A surface crowded with arginine and lysine poses a chemical problem: these side chains are charged at the tip, greasy along the stem and flexible throughout, and a binder must compete with water to hold them. The target, bacterial small ribosomal subunit protein bS18, offers such a surface to a helical minibinder of 77 residues. All structures and binding effects described here come from computation, and none has been measured.

Target sequence: MAQQRKQQRNNTPKKQEKRYCFFKAYDIEDVDYKDIETLRRFLSSNMKIKPRRKTGLSAKYQRKVAKAIKQARIAGLLGFTAK

Starting binder sequence: SEAERNARIALGQFRATLSDAMNILQEAKDDGEAIDEVRADLRSMLEEMIRQLVAKFGLSPAVKRIMEDEMEAGLNQ

Predicted structure:
């Protein structure tokens, strides 16, 4: 009764590639703080950075996006309050 | 006054970025990452931001100290 899963499926090793980084998918090696359209993809309507489960970014790129957003806010290219 | 307005604007920008940094640090904790490296990276970013805001808005040492204290409190959570 419970042996059907054992009968034959011994296939390839599982690959844990369930997540992709937006920057790798678009071949972007660095985050440009002047590219406001890209940065807005990672901001909620409250002007907070979305959590990684929603951005799909690696931890390293999440921090790079945070730095770029900081730079854009200081430069006046991006707001810091919800409107 | 203009000085009070500038301080409020700068603190608003800083607090928004600090909040983002604290969430990123919490995510790194949840994922079991190298927390000390992540904290140091975020601190470096925030220290740079403090310098930039002080220069841009002509902030007093008292306002600079407020940002520094909030950074340490937020990152040492």
């Amino acid at each position: 009764m419970a042996q059907q899963r054992k009968q034959q499926r011994n296939n390839t090793p599982k690959k844990q590639e369930k997540r992709y980084c937006f920057f790798k998918a678009y071949d972007i090696e660095d985050v440009d703080y002047k590219d406001i359209e890209t940065l807005r993809r990672f901001l909620s309507s409250n002007m907070k950075i979305k959590p990684r489960r929603k951005t799909g970014l690696s931890a390293k790129y999440q921090r790079k996006v945070a730095k770029a957003i900081k730079q854009a806010r200081i430069a006046g290219l991006l707001g810091f309050t919800a409107k | 006054s203009e000085a009070e307005r500038n301080a409020r604007i700068a603190l608003g920008q800083f607090r928004a970025t600090l909040s983002d940094a604290m969430n990123i640090l919490q995510e790194a904790k949840d994922d079991g990452e190298a927390i000390d490296e992540v904290r140091a990276d975020l601190r470096s970013m925030l220290e740079e931001m403090i310098r930039q805001l002080v220069a841009k808005f002509g902030l007093s040492p008292a306002v600079k100290r407020i940002m520094e204290d909030e950074m340490e409190a937020g990152l040492n959570q």

Each mutant is made from the working design, the best so far, and compared with it. Replacements are always in the binder.

Problem: Phe57 in helix 2 and Ala62 in helix 3 have no lasting contact with the target. What comes of Phe57 to Tyr with Ala62 to Glu?

Solution: The mutant is more likely to bind, by the model, and becomes the working design. Neither new residue engages the target, though the binder's Gln13 gains a hydrogen bond to the backbone of target Arg73. The contacts do not explain how either replacement might help.

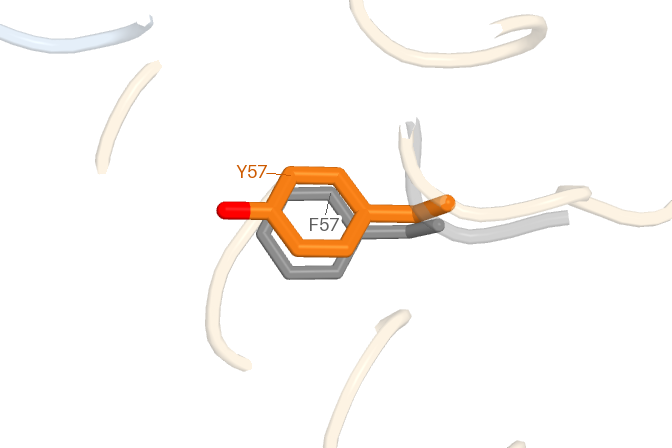
Phe57 to Tyr, with the old side chain gray and the new one orange; target residues, blue in these close-ups, are too distant to appear. In every panel, a dashed line is a polar contact in that particular model; only those that persist from model to model count as bonds in the text.

Problem: Glu27, in a binder loop, rests against target Pro51 and Arg52 and hydrogen-bonds to the Arg52 backbone. How does Glu27 to Asn fare?

Solution: The model makes binding far less likely, and the working design stays. No reliable placement emerges for the mutant. Asparagine is shorter and uncharged, so it probably lacks the reach or the attraction this loop needs.

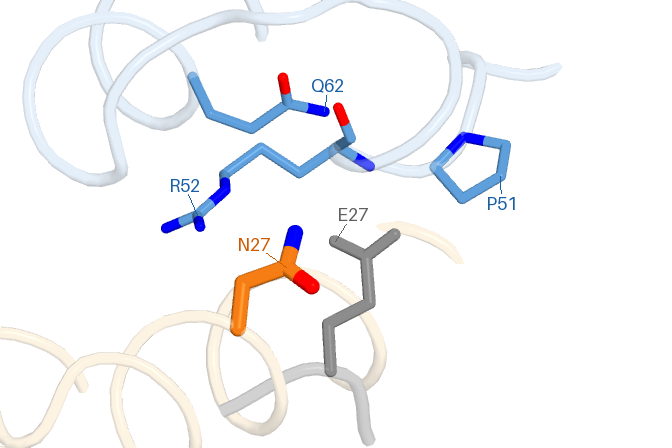
Glu27 to Asn, near target Pro51, Arg52 and Gln62.

Problem: Asp20 in helix 1 touches target Ile49, hydrogen-bonds to its backbone and pairs with Arg73. In helix 2, Asp41 forms salt bridges with target Arg63 and Lys67, and Glu48 with Lys70. What follows from Asp20 to Glu, Asp41 to Glu and Glu48 to Asp?

Solution: This mutant is much less likely to bind in the model and is dropped. Glu20 and Asp48 keep their partners, but Glu41 loses Lys67. The binder gains contacts with target Arg63 and Phe80, while helix 1 loses hydrogen bonds to Arg73 and its contact with Gln62. Every charge is preserved, so altered reach may be shifting the fit, though no single replacement can be blamed.

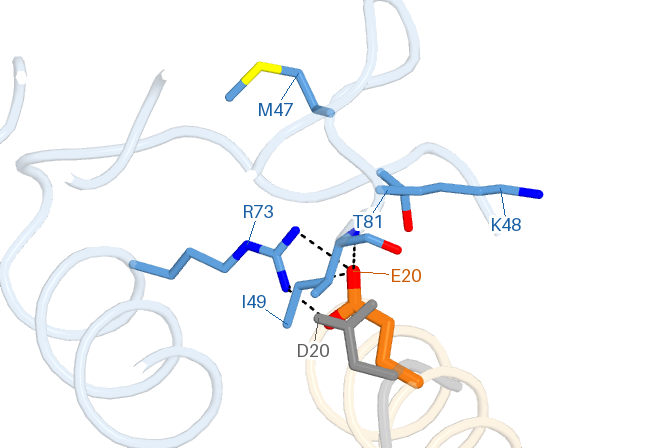
Asp20 to Glu, with target Lys48, Ile49 and Arg73 among its neighbors.

Problem: Ala16 in helix 1 only grazes target Arg73 and Phe80. What does Ala16 to Met do?

Solution: Binding becomes more likely, by the model, and Met16 joins the working design. It lies against target Met47 and Arg73. The long, flexible, nonpolar side chain probably fills space that alanine leaves open.

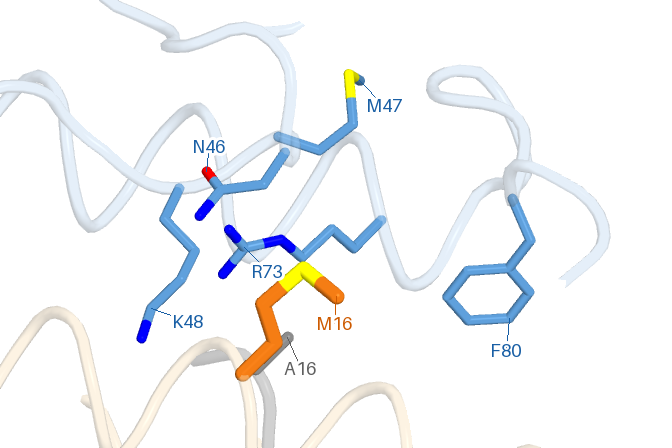
Ala16 to Met, beside target Met47, Arg73 and Phe80.

Problem: Met16 touches target Met47 and Arg73, the loop residue Glu33 pairs with target Arg52, and Met45 in helix 2 lies across target Ala66, Lys67 and Lys70. What about Met16 to Phe, Glu33 to Trp and Met45 to Ile?

Solution: Predicted chances of binding fall sharply, so none is kept. The model cannot settle on a complex. An acid is gone and both pliable methionines give way to stiffer shapes; any of these could be responsible.

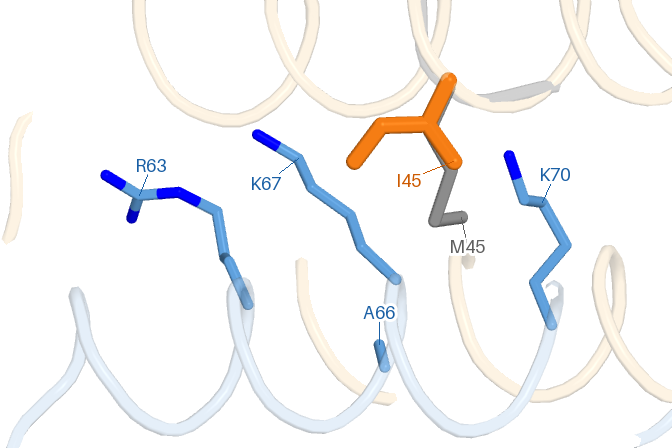
Met45 to Ile, overlaid on the working design's pose, with target Ala66, Lys67 and Lys70.

Problem: Asp31, in the binder's loop, forms a salt bridge with target Arg52. How does Asp31 to Glu compare?

Solution: The mutant is about as likely to bind as before, by the model, and Asp31 stays. Glu31 only brushes Arg52. This particular bridge seems dispensable, perhaps because other loop acids lie nearby.

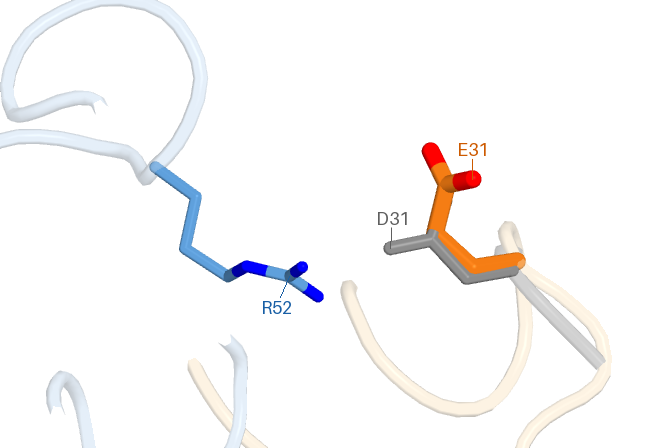
Asp31 to Glu, with target Arg52.

Problem: Glu48 in helix 2 pairs with target Lys70. What is the effect of Glu48 to Phe?

Solution: By the model, the mutant is far less likely to bind, and it is set aside. Its position on the target is uncertain. The likely cost is that a bulky, uncharged ring leaves the lysine tip without its acidic partner.

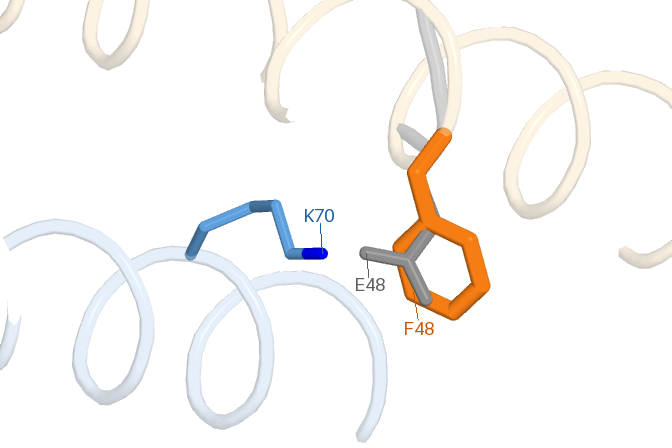
Glu48 to Phe, overlaid on the working design's pose, with target Lys70.

Problem: Gln13 in helix 1 hydrogen-bonds to the backbone of target Arg73, Met16 touches target Met47 and Arg73, and Glu27 holds target Arg52. What results from Gln13 to Asn, Met16 to Ile and Glu27 to Phe?

Solution: The modelled likelihood of binding drops steeply, and the working design stands. No dependable arrangement is found. Losing the acid at 27 would fit the earlier asparagine result, but the shorter side chains at 13 and 16 may also contribute.

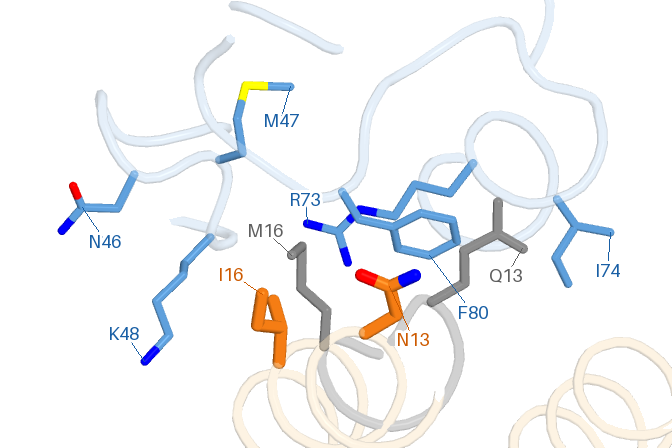
Met16 to Ile and Gln13 to Asn, near target Met47, Arg73 and Phe80.

Problem: Asp41, within helix 2, pairs with target Arg63 and Lys67. What happens with Asp41 to Pro?

Solution: Binding is much less likely in the prediction, and proline is not adopted. The model finds no convincing way to dock the mutant. Proline removes the charge and lacks the backbone NH that a helix uses, so it may disturb both the salt bridges and the helix.

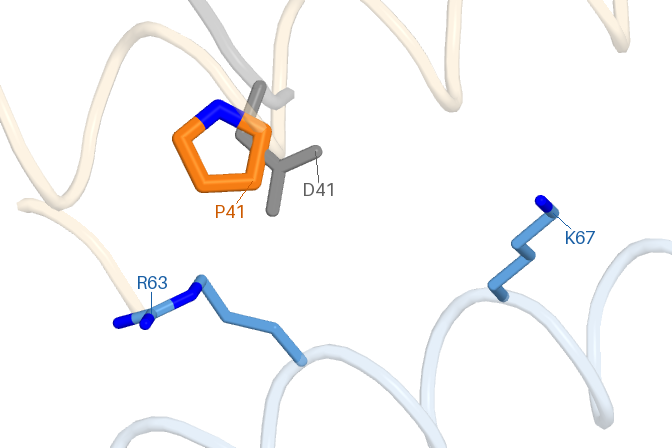
Asp41 to Pro, with target Arg63 and Lys67.

Problem: Along helix 2, Val38 touches target Arg63, Asp41 pairs with Arg63 and Lys67, and Met45 covers target Ala66, Lys67 and Lys70. Where do Val38 to Ile, Asp41 to Gln and Met45 to Gln lead?

Solution: They give a mutant far less likely to bind, by the model, and are discarded. Its placement is unresolved. Neutralizing position 41, making 45 polar and enlarging 38 are all plausible causes.

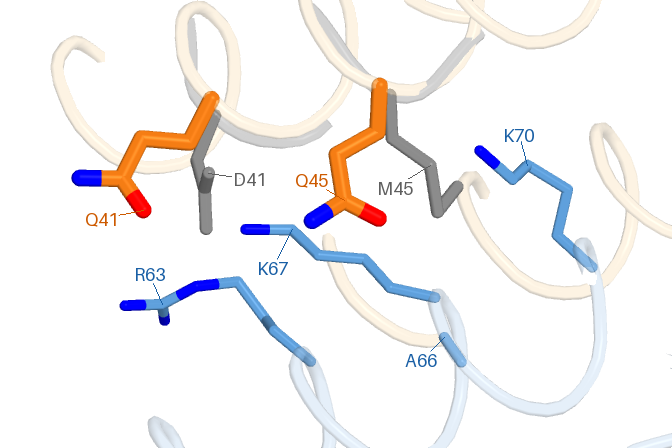
Met45 to Gln and Asp41 to Gln, overlaid on the working design's pose, with target Arg63, Ala66, Lys67 and Lys70.

Problem: Met16 sits against target Met47 and Arg73, while Lys56 in helix 2 hydrogen-bonds to the backbone of target Ile74. What of Met16 to Gln with Lys56 to Pro?

Solution: The model rates binding much less likely, and neither is carried forward. Gln16 keeps methionine's neighbors and adds hydrogen bonds to the backbone of target Asn46 and Met47, while Pro56 loses touch with the target. The lost bond, a distorted helix or the cost of burying a polar amide could outweigh those additions.

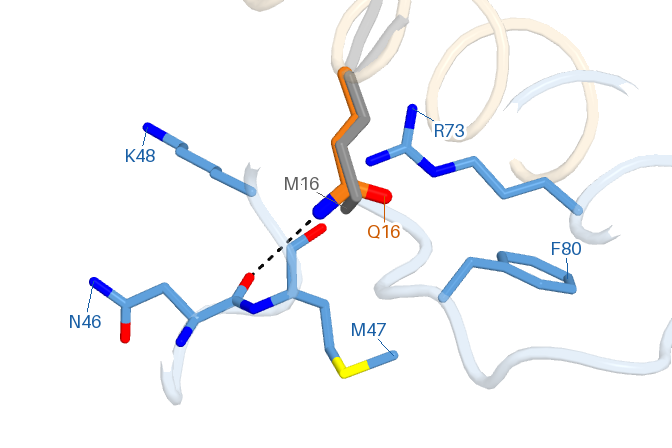
Met16 to Gln, beside target Asn46, Met47 and Arg73.

Problem: Glu33 pairs with target Arg52, Leu42 in helix 2 touches target Arg63, and Glu48 pairs with target Lys70. How do Glu33 to Asp, Leu42 to Glu and Glu48 to Phe perform?

Solution: Again the mutant is far less likely to bind, by the model, and is left behind. It has no trustworthy bound position. Phe48 alone causes a large drop, so this says little about the other two replacements.

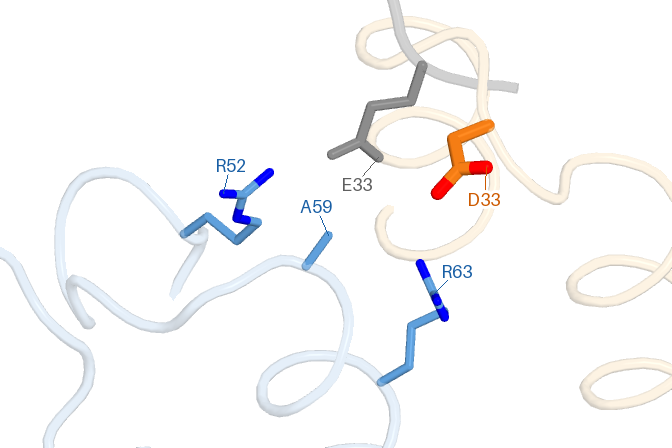
Glu33 to Asp, near target Arg52, Ala59 and Arg63.

Problem: Asp20 engages both the backbone of target Ile49 and the charged tip of Arg73. What does Asp20 to His bring?

Solution: Binding becomes far less likely in the model, so Asp20 remains. The complex is left poorly defined. Histidine is larger and mostly neutral, and probably cannot reproduce a small carboxylate's hold on both partners.

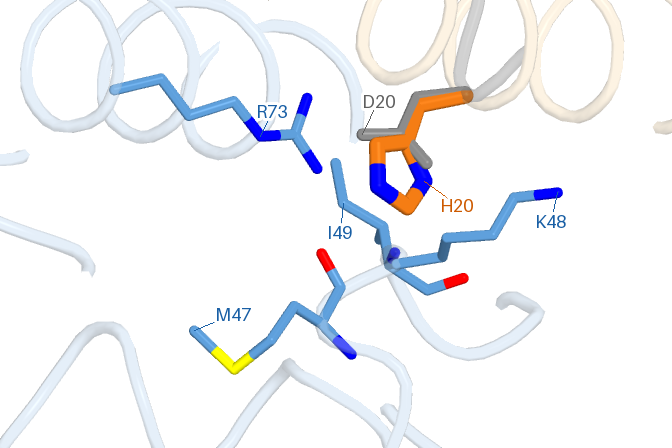
Asp20 to His, overlaid on the working design's pose, with target Ile49 and Arg73.

Problem: Ser19 in helix 1 hydrogen-bonds to target Lys48, Asp20 holds target Ile49 and Arg73, and Glu33 pairs with target Arg52. What follows Ser19 to Trp, Asp20 to Phe and Glu33 to Ile?

Solution: The computed prospect of binding is much lower, and the working design is unchanged. No clear docking emerges. Polar partners of basic residues all turn hydrophobic, and the histidine result suggests that losing Asp20 could be enough.

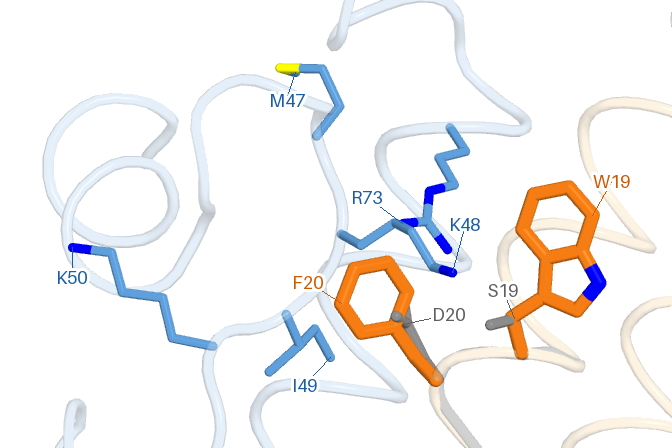
Asp20 to Phe and Ser19 to Trp, overlaid on the working design's pose, with target Lys48, Ile49 and Arg73.

Problem: Gln13 hydrogen-bonds to the backbone of target Arg73, the loop residue Ala28 has no regular partner, and Asp41 pairs with target Arg63 and Lys67. What comes of Gln13 to Leu, Ala28 to Pro and Asp41 to Glu?

Solution: The mutant is more likely to bind, by the model, and all three enter the working design. Leu13 nestles against target Arg73 and Phe80, and the backbone of Pro28 hydrogen-bonds to target Arg52. Glu41 keeps both salt bridges and now also lies along Lys67. The binder's Asp30 takes over from Asp31 at Arg52, and its Gln52 moves its hydrogen bond from target Lys70 to Gln71.

Added nonpolar contact and a stiffer loop may help, but the credit cannot be divided. Glu41 also appears in an earlier, much poorer mutant, so its value remains uncertain.

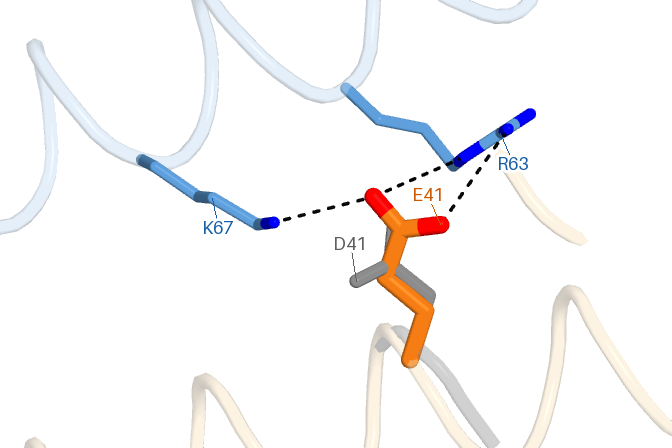
Asp41 to Glu, with target Arg63 and Lys67.

Problem: Asp20 holds target Ile49 and Arg73, and Glu48 pairs with target Lys70. What is the result of Asp20 to Ile with Glu48 to Ser?

Solution: By the model, binding is far less likely, and both are rejected. The mutant cannot be placed with any assurance. Both salt bridges lose their acids, which probably matters, given the earlier single replacements at these positions.

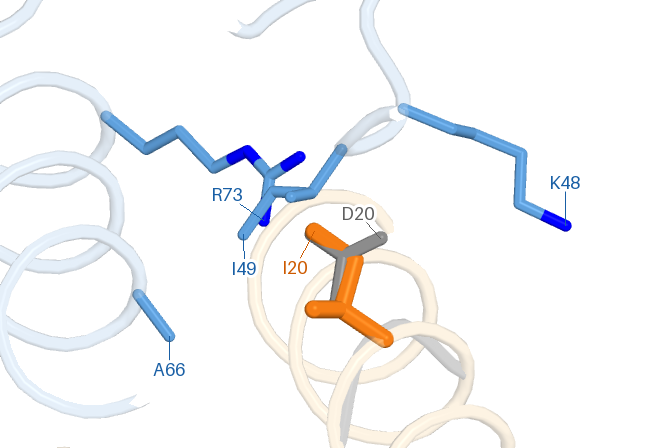
Asp20 to Ile, overlaid on the working design's pose, with target Ile49 and Arg73.

The best design overall carries Leu13, Met16, Pro28, Glu41, Tyr57 and Glu62. The model places it confidently and finds it far more likely to bind than the starting binder.

Final binder sequence: SEAERNARIALGLFRMTLSDAMNILQEPKDDGEAIDEVRAELRSMLEEMIRQLVAKYGLSPEVKRIMEDEMEAGLNQ

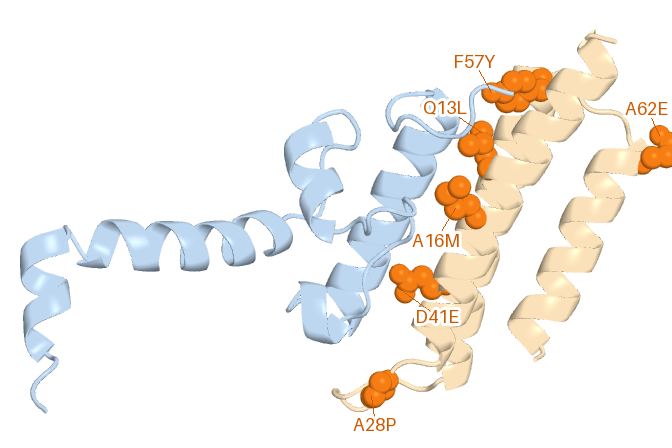
The final complex, with the target pale blue, the binder pale orange and the side chains that differ from the start as orange spheres.

The predictions favor a binder that meets this target's basic residues with well-placed acids: Asp20 at target Arg73 and the Ile49 backbone, Glu27 at Arg52, Glu48 at Lys70, and Asp or Glu at position 41 between Arg63 and Lys67. A neutral replacement at any one of these is predicted to be very costly, whereas the loop bridge from position 31 appears optional.

Around those acids, the model favors nonpolar side chains against the target's hydrophobic residues and arginine and lysine stems. Met16, against target Met47 and Arg73, has the clearest support. Leu13 by target Phe80, Ile24, Val38 and Leu42 by Arg63, and Met45 and Met49 by Lys70 complete the modelled surface, though none is tested alone.

The predictions argue against trading the key acids for rings or neutral groups, and against proline within helix 2, although it is accommodated in the loop. They also caution against swapping several acids' lengths at once, since the same charges can fit quite differently.